Designing a minibinder against a peptidase inhibitor family I36 protein

The target is a peptidase inhibitor family I36 protein from Allokutzneria.

Target sequence: MRKALATGLALAFVTSGIVTGGAHAGEVTIAGYETCPAGKVCVYERWHGTGPRWEVPGCGWWELPSWIRNEVSSVRTHGNAMRLLDLADGTIVGNVRAHTSTNLASWEDDRADKVYVEC

Starting binder sequence: LIEFLKRQIAETKDDFIRELLKNLLKTYEEKGDKVFYRRLKNFMNSVLSVGDYSAYDALEKVEKEFLQ

A model of the two together, with the target as the first chain:
Amino acid sequence: MRKALATGLALAFVTSGIVTGGAHAGEVTIAGYETCPAGKVCVYERWHGTGPRWEVPGCGWWELPSWIRNEVSSVRTHGNAMRLLDLADGTIVGNVRAHTSTNLASWEDDRADKVYVEC
Amino acid sequence: LIEFLKRQIAETKDDFIRELLKNLLKTYEEKGDKVFYRRLKNFMNSVLSVGDYSAYDALEKVEKEFLQ
Repeated sequence: MRKALATGLALAFVTSGIVTGGAHAGEVTIAGYETCPAGKVCVYERWHGTGPRWEVPGCGWWELPSWIRNEVSSVRTHGNAMRLLDLADGTIVGNVRAHTSTNLASWEDDRADKVYVEC
Repeated sequence: LIEFLKRQIAETKDDFIRELLKNLLKTYEEKGDKVFYRRLKNFMNSVLSVGDYSAYDALEKVEKEFLQ
């Protein structure tokens, strides 16, 4: 199977393109939180898992890239919980358990500059 | 205070707590007492609100050292 993730396309289902998109999970869809690969932690610039997305590289502490720093509005987790931090204020601005897709609260929104992924 | 924080950073086995302490040390050195204490109290409240009692206990030791 090719990992051709395209807008509006998915793995094959019962359609004539059984081996074509749409069937095998949301790998080819641009639906919100489904853009976060299995097993990963993702942060999104807009609500509902939309807008620019950053996939956290792994366990532990990571600096958010400049293009999404202070811009995170939603989060997707799989097997690992995570925390978002506003270090300038000394505040946890996201505390998201595993297997969760959620918007940040209004006081958490657009503040994070670091992420901690629990492993 | 500085030596206390350095010792706590070296001794902790919790990566999350270690990085909080490193941030607080840097804050104290670069921004002074008032900014340091505000961030310390904010972190204490934040970790307590998420139920991280180990982090809270570590930060409480820092507060005690600072206020002595």

Every structure here, and every verdict on whether a change strengthens, weakens or preserves binding, is computed rather than measured.

1. The starting design serves as the template, the best design so far, against which a variant is judged. The first substitution is tyrosine in place of Asp52, a binder loop residue that lies against the target's Arg83 and forms a salt bridge with it. The variant ranks worse. It has no reliably predicted pose, so its contacts cannot be read, but a neutral ring would forfeit the charge pairing.

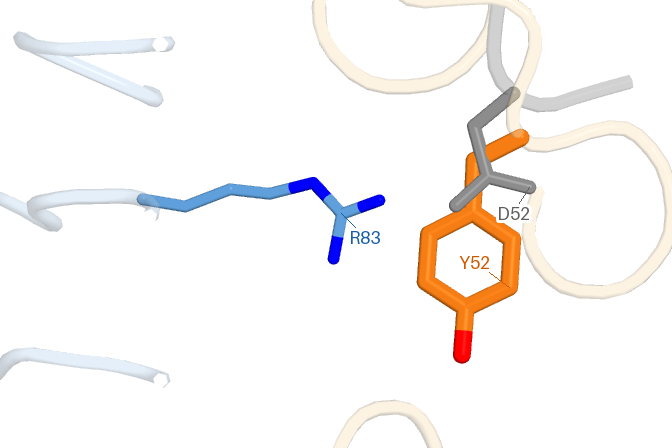
Tyrosine in place of Asp52 beside target Arg83, with the old side chain in gray, the new one in orange and the target in blue. Dashes in these pictures mark polar contacts in a single prediction; some don't hold up in repeat predictions, and the text doesn't count them.

2. Isoleucine goes in place of Phe16, which sits in the binder's second helix and nestles among the target's Trp61, Arg83, Leu85 and Tyr116. Predicted affinity decreases, and the binder's placement becomes uncertain. Isoleucine is also hydrophobic, but its short, branched side chain probably cannot cover the surface that a flat aromatic ring does.

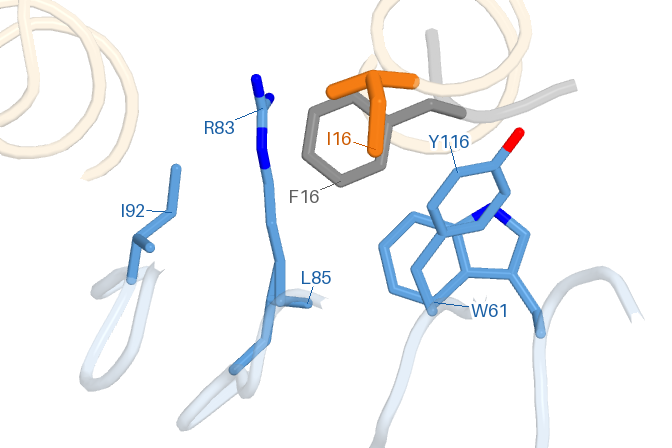
Isoleucine in place of Phe16, among target Trp61, Arg83, Leu85, Ile92 and Tyr116.

3. In the binder's third helix, tryptophan is tried in place of Asn42, which hydrogen-bonds to the backbone of target Asp89 and rests on Gly90. This design ranks worse, with no dependable model of the complex. A compact amide may suit this close approach to the target's main chain better than a bulky indole.

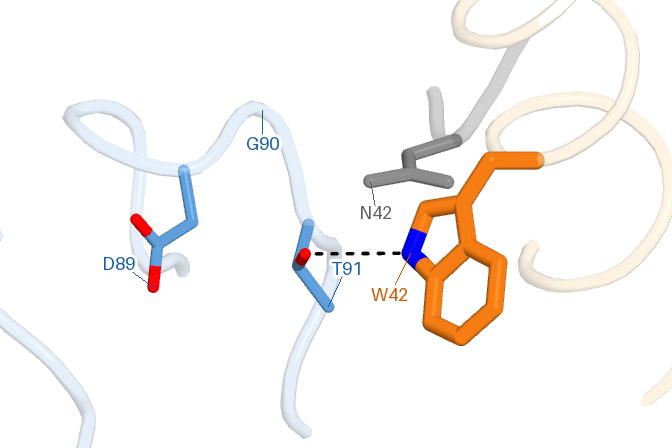
Tryptophan in place of Asn42, near target Asp89, Gly90 and Thr91.

4. Two substitutions come together in the second helix: tyrosine in place of Asp15 and glutamine in place of Glu19. Both old residues meet the target's Trp61, Asp15 through a backbone hydrogen bond and Glu19 through packing. Predicted affinity decreases, and no trustworthy pose emerges. The pair removes two negative charges and adds bulk near Trp61, but the effects cannot be separated.

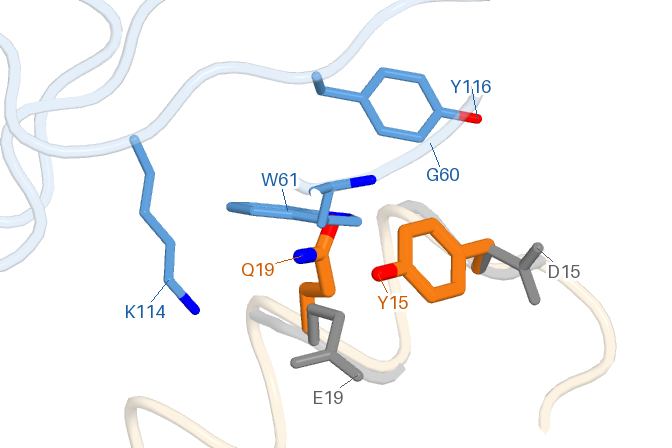
Tyrosine in place of Asp15 and glutamine in place of Glu19, laid onto the template's pose, with target Gly60, Trp61, Lys114 and Tyr116.

5. This step puts alanine in place of Arg39, a third-helix residue that touches the target's Ala88 and hydrogen-bonds to its backbone. The ranking is essentially unchanged, and the template is retained. Ala39 makes no lasting contact with the target, which suggests that the arginine's interactions bring little net benefit. Holding a long, flexible side chain still can cost about as much as its hydrogen bond returns.

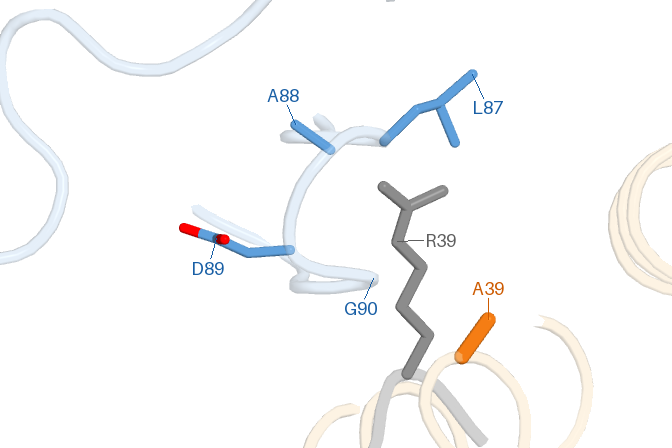
Alanine in place of Arg39, beside target Leu87, Ala88, Asp89 and Gly90.

6. Isoleucine in place of Phe16 is now paired with glycine in place of Ser46. The phenylalanine occupies the target patch around Trp61 and Tyr116, while the serine, in the third helix, hydrogen-bonds to the backbone of target Ile92. The variant ranks worse and cannot be placed with confidence. Glycine has no hydroxyl and tends to loosen helices, but the isoleucine was already unfavorable alone, so glycine's share is unknown.

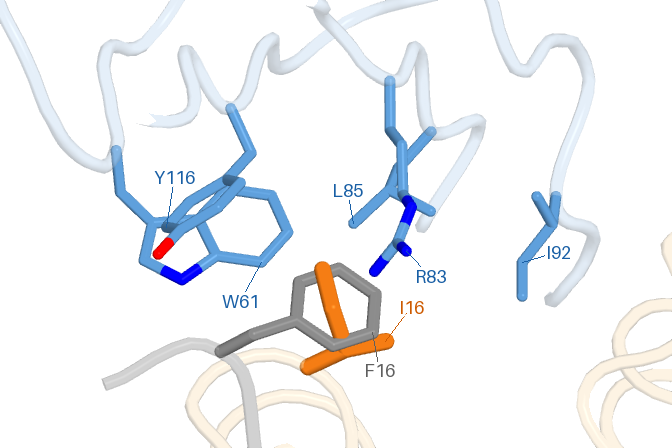
Isoleucine in place of Phe16, with target Trp61, Arg83, Leu85, Ile92 and Tyr116.

7. The binder receives aspartate in place of Asn23 and leucine in place of Asn42. Asn23, in the second helix, only grazes target Leu87, whereas Asn42 bonds to the backbone of target Asp89. Predicted affinity decreases, leaving the binding geometry unresolved. Leucine's side chain cannot make that hydrogen bond, and aspartate brings a charge near a hydrophobic residue; either could be responsible.

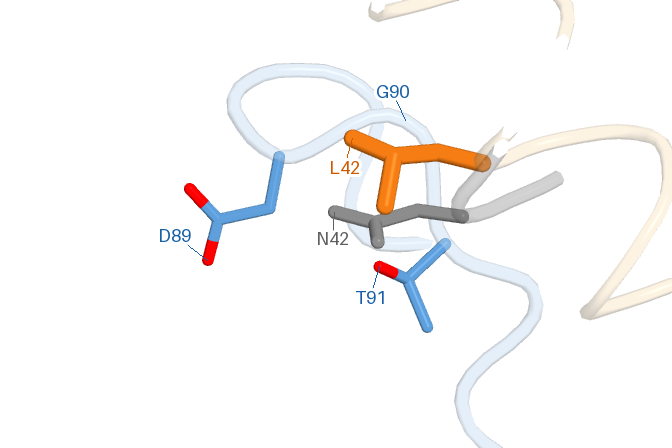
Leucine in place of Asn42, near target Asp89, Gly90 and Thr91.

8. Back in the binder's loop, tryptophan goes in place of Asp52, the salt-bridge partner of target Arg83. The result ranks worse and lacks a convincing pose. Aromatic rings can stack on arginine, but neither tyrosine nor tryptophan appears to make up for the aspartate here.

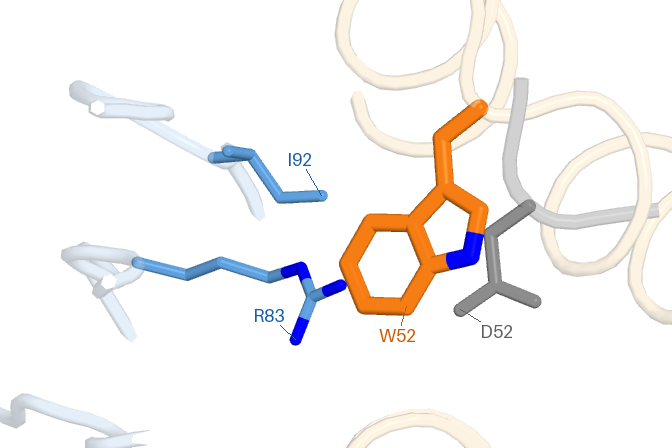
Tryptophan in place of Asp52, with target Arg83 and Ile92.

9. Next comes arginine in place of Ser46, whose hydroxyl bonds to the backbone of the target's Ile92. Predicted affinity decreases, and the complex is too uncertain to show new contacts. Since a short serine reaches the target's main chain, the gap is probably too narrow for arginine.

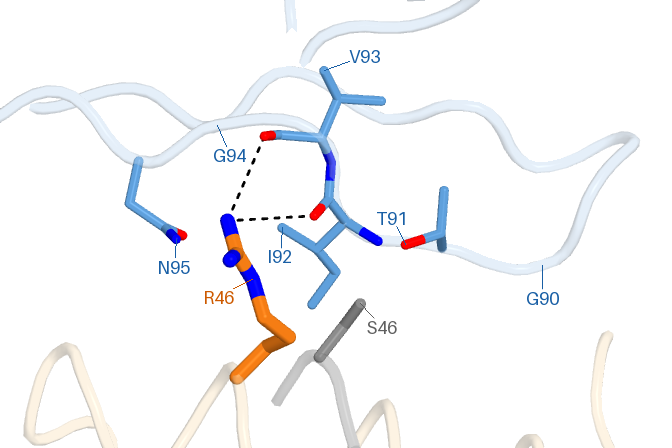
Arginine in place of Ser46, along the target stretch from Gly90 to Asn95.

10. Leucine in place of Asn23 is combined with alanine in place of Ser46. The asparagine brushes target Leu87, and the serine makes its bond to target Ile92. The design ranks worse, without a well-defined pose. Alanine is small and favors helices, so the missing hydroxyl is a plausible cause, although the leucine may also contribute.

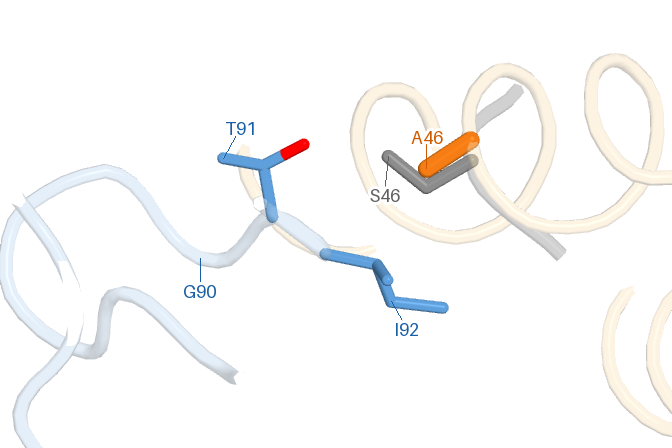
Alanine in place of Ser46, beside target Gly90, Thr91 and Ile92.

11. Glutamate is tried in place of Asp52, lengthening by one methylene group the binder side chain that pairs with target Arg83. Predicted affinity decreases, and no reliable arrangement is found. Because the charge is preserved, the result suggests that this position also depends on aspartate's short reach and geometry.

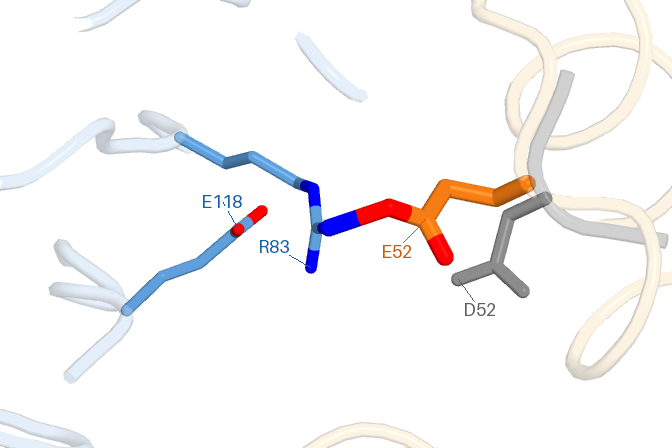
Glutamate in place of Asp52, with target Arg83 and Glu118.

12. The second helix takes leucine in place of Glu19, which lies against the target's Trp61. This variant ranks worse, and its position on the target is unclear. Leucine is a common partner for tryptophan, so packing alone does not explain the outcome. The carboxylate may matter because the target's Lys114 is nearby, which would also fit the glutamine variant of step 4.

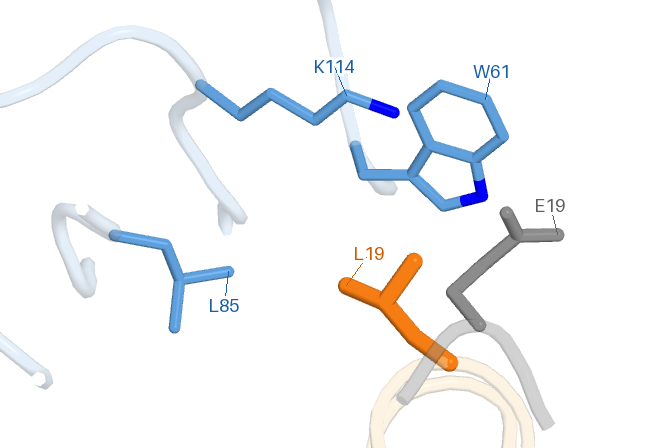
Leucine in place of Glu19, near target Trp61, Leu85 and Lys114.

13. This step introduces glutamine in place of Lys41 and arginine in place of Leu48, two third-helix residues with no persistent target contact. Predicted affinity holds about level, and neither substitution is kept. The new side chains also stay off the target, which probably accounts for the tolerance. Elsewhere, binder Ser46 gains packing against target Thr91, while binder Asp15 loses its backbone hydrogen bond to Trp61.

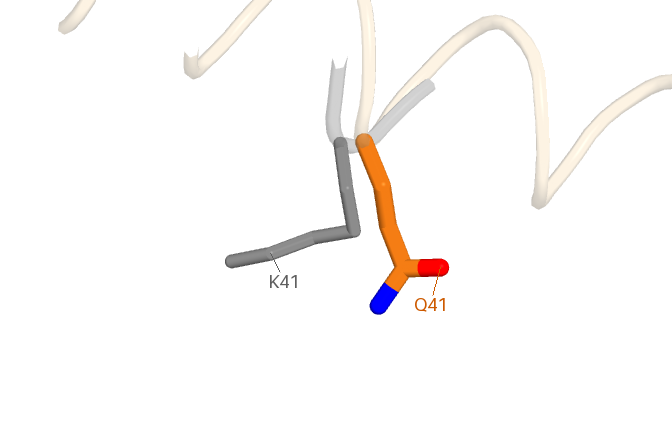
Glutamine in place of Lys41, with no target residue close enough to be drawn.

14. The third helix receives leucine in place of Arg39 and methionine in place of Phe43. Arg39 engages target Ala88; Phe43 lies on target Leu87 and Gly90 and shares a main-chain hydrogen bond with the latter. The variant ranks far better and becomes the template. Leu39 now rests against target Asp89, and Met43 against Gly90.

Other binder residues adjust as well. Glu19 forms a salt bridge with target Lys114, Asn23 bonds to the backbone of target Leu87, and Asn42 gains a hydrogen bond to target Asp89. Meanwhile, Phe16 and Asn42 lose their packing on target Leu85 and Gly90, respectively. A flexible methionine and a compact leucine may let both helices settle more favorably around the target's loop. Step 5 suggests that removing the arginine is not enough, but neither new residue is tested alone, so the credit belongs to the pair.

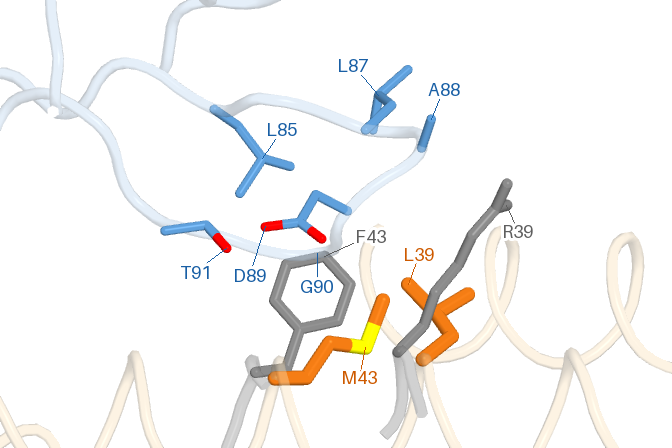
Leucine in place of Arg39 and methionine in place of Phe43, with target Leu85 and the stretch from Leu87 to Thr91.

15. On this template, isoleucine goes in place of Asn23, which now hydrogen-bonds to the backbone of target Leu87. Predicted affinity increases, and the substitution is carried forward. Ile23 packs against Leu87, and binder Glu19 adds packing on target Lys114, although binder Asn42 gives up its newly gained bond to Asp89. Covering a leucine with a hydrophobic neighbor plausibly pays more than polar bonds that must compete with water. The similar leucine of step 10 came with the loss of Ser46 and on a different template, so the results need not conflict.

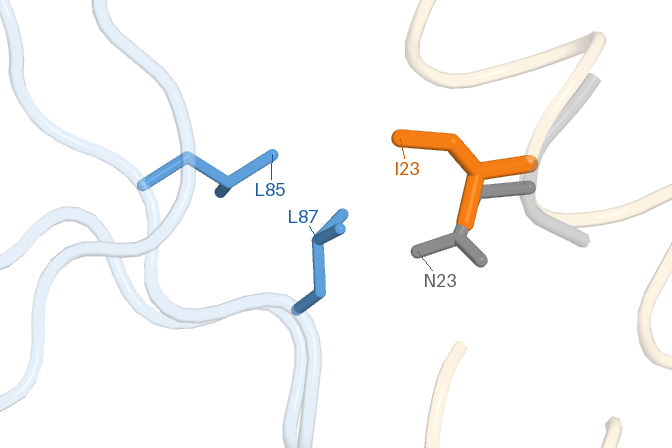
Isoleucine in place of Asn23, beside target Leu85 and Leu87.

16. Two third-helix substitutions follow: tyrosine in place of Arg38, which has no stable target contact, and isoleucine in place of Val50, which touches target Ile92 and Asn95. The design ranks better and takes over as the template. Tyr38 leans on target Asp89, while Ile50 keeps the valine's partners and also reaches target Arg83. Binder Leu20 comes into contact with target Trp61. Both substitutions seem to enlarge the packed surface, though their separate contributions are unknown.

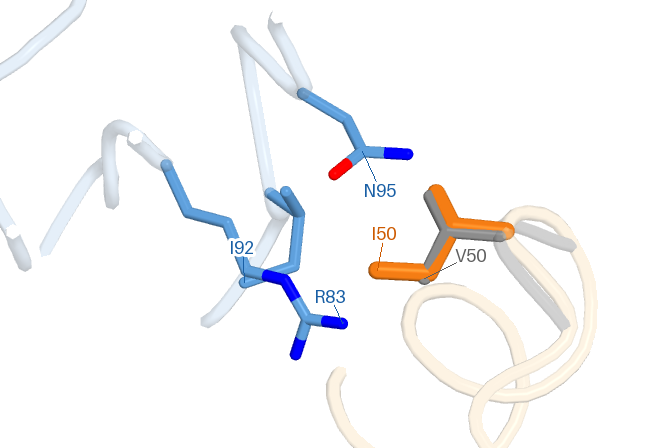
Isoleucine in place of Val50, with target Arg83, Ile92 and Asn95.

17. Proline in place of Ser46 is paired with arginine in place of Val47. In this template Ser46 lies against target Thr91 and Ile92 and bonds to the Ile92 backbone, while its neighbor Val47 only skims Ile92. Predicted affinity decreases sharply, and no credible pose remains. Proline lacks the hydroxyl and tends to disrupt helices, and arginine brings bulk and charge toward a hydrophobic residue. Either could unseat the third helix.

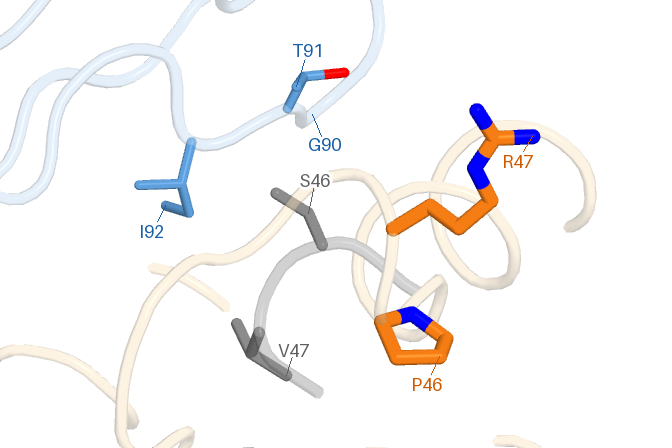
Proline in place of Ser46 and arginine in place of Val47, laid onto the template's pose, with target Gly90, Thr91 and Ile92.

18. Arginine in place of Leu39 and phenylalanine in place of Met43 restore two starting residues, at positions that now touch target Asp89 and Gly90, respectively. The variant ranks far worse. Arg39 regains its bond to the backbone of target Ala88, and Phe43 contacts target Leu85 and Gly90 and recovers its main-chain bond. The pair from step 14 thus still matters after the later substitutions, probably because overall fit outweighs these particular hydrogen bonds.

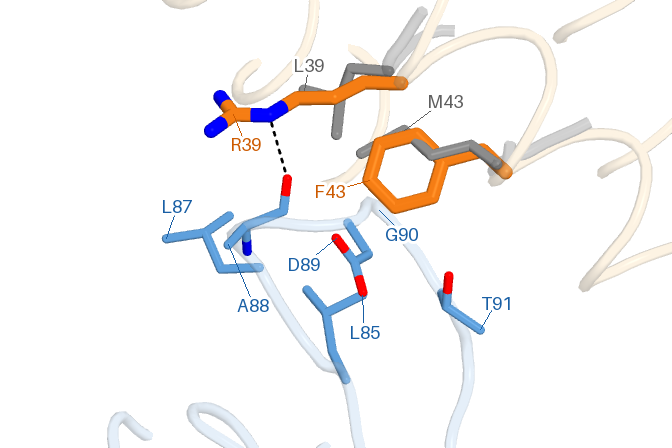
Arginine in place of Leu39 and phenylalanine in place of Met43, with target Leu85 and the stretch from Leu87 to Thr91.

19. The binder takes leucine in place of Phe16 and glutamate in place of Asp52. Here Phe16 sits among target Trp61, Arg83, Ile92 and Tyr116, and Asp52 keeps its salt bridge to Arg83. There is a large decrease in predicted affinity, and the binding mode is undetermined. The two effects are not separated, but together with steps 2 and 11 they suggest that these positions need a particular shape as well as the appropriate chemistry.

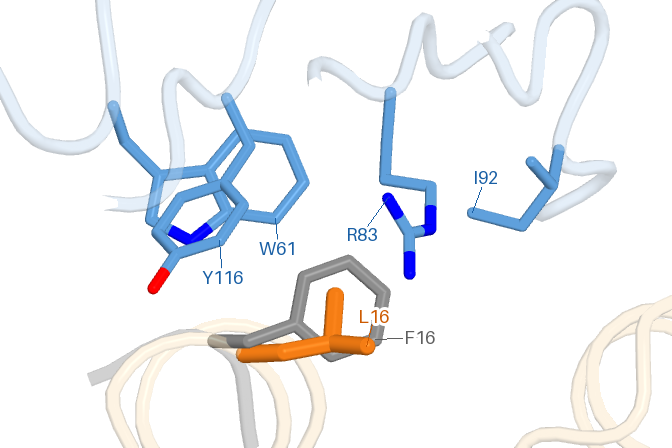
Leucine in place of Phe16, among target Trp61, Arg83, Ile92 and Tyr116.

The best design overall is the template from step 16, which carries Ile23, Tyr38, Leu39, Met43 and Ile50. It ranks far better than the starting design, and its interface is predicted with confidence.

Final binder sequence: LIEFLKRQIAETKDDFIRELLKILLKTYEEKGDKVFYYLLKNMMNSVLSIGDYSAYDALEKVEKEFLQ

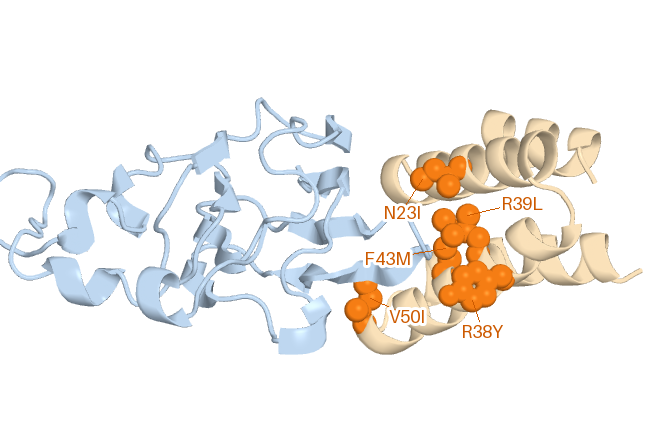
The whole final complex, with the target in pale blue, the binder in pale orange and the side chains that differ from the start as orange spheres.

Against this target, the predictions favor a binder that combines hydrophobic packing with well-placed polar groups. On the second helix, they favor an aromatic Phe16 among target Trp61, Arg83, Ile92 and Tyr116, an acidic Glu19 between target Trp61 and Lys114, and a hydrophobic Ile23 against target Leu87. Binder Asp15 and Leu20 add contact with Trp61. In the binder's loop, the short carboxylate of Asp52 is the preferred partner for target Arg83.

On the third helix, the small polar Asn42 and Ser46 suit the target's backbone at Asp89 and Ile92. Leu39 and Met43, facing target Asp89 and Gly90, together bring the largest predicted gain, and Tyr38 with Ile50 extends the packing at either end. Binder positions 41 and 48 lie off the interface and tolerate the pair of substitutions tried.

The predictions argue against aliphatic replacements for the binder's Phe16, removing the charge of Glu19, longer or aromatic residues at position 52, large nonpolar residues at 42, replacing Ser46, and restoring arginine and phenylalanine together at 39 and 43.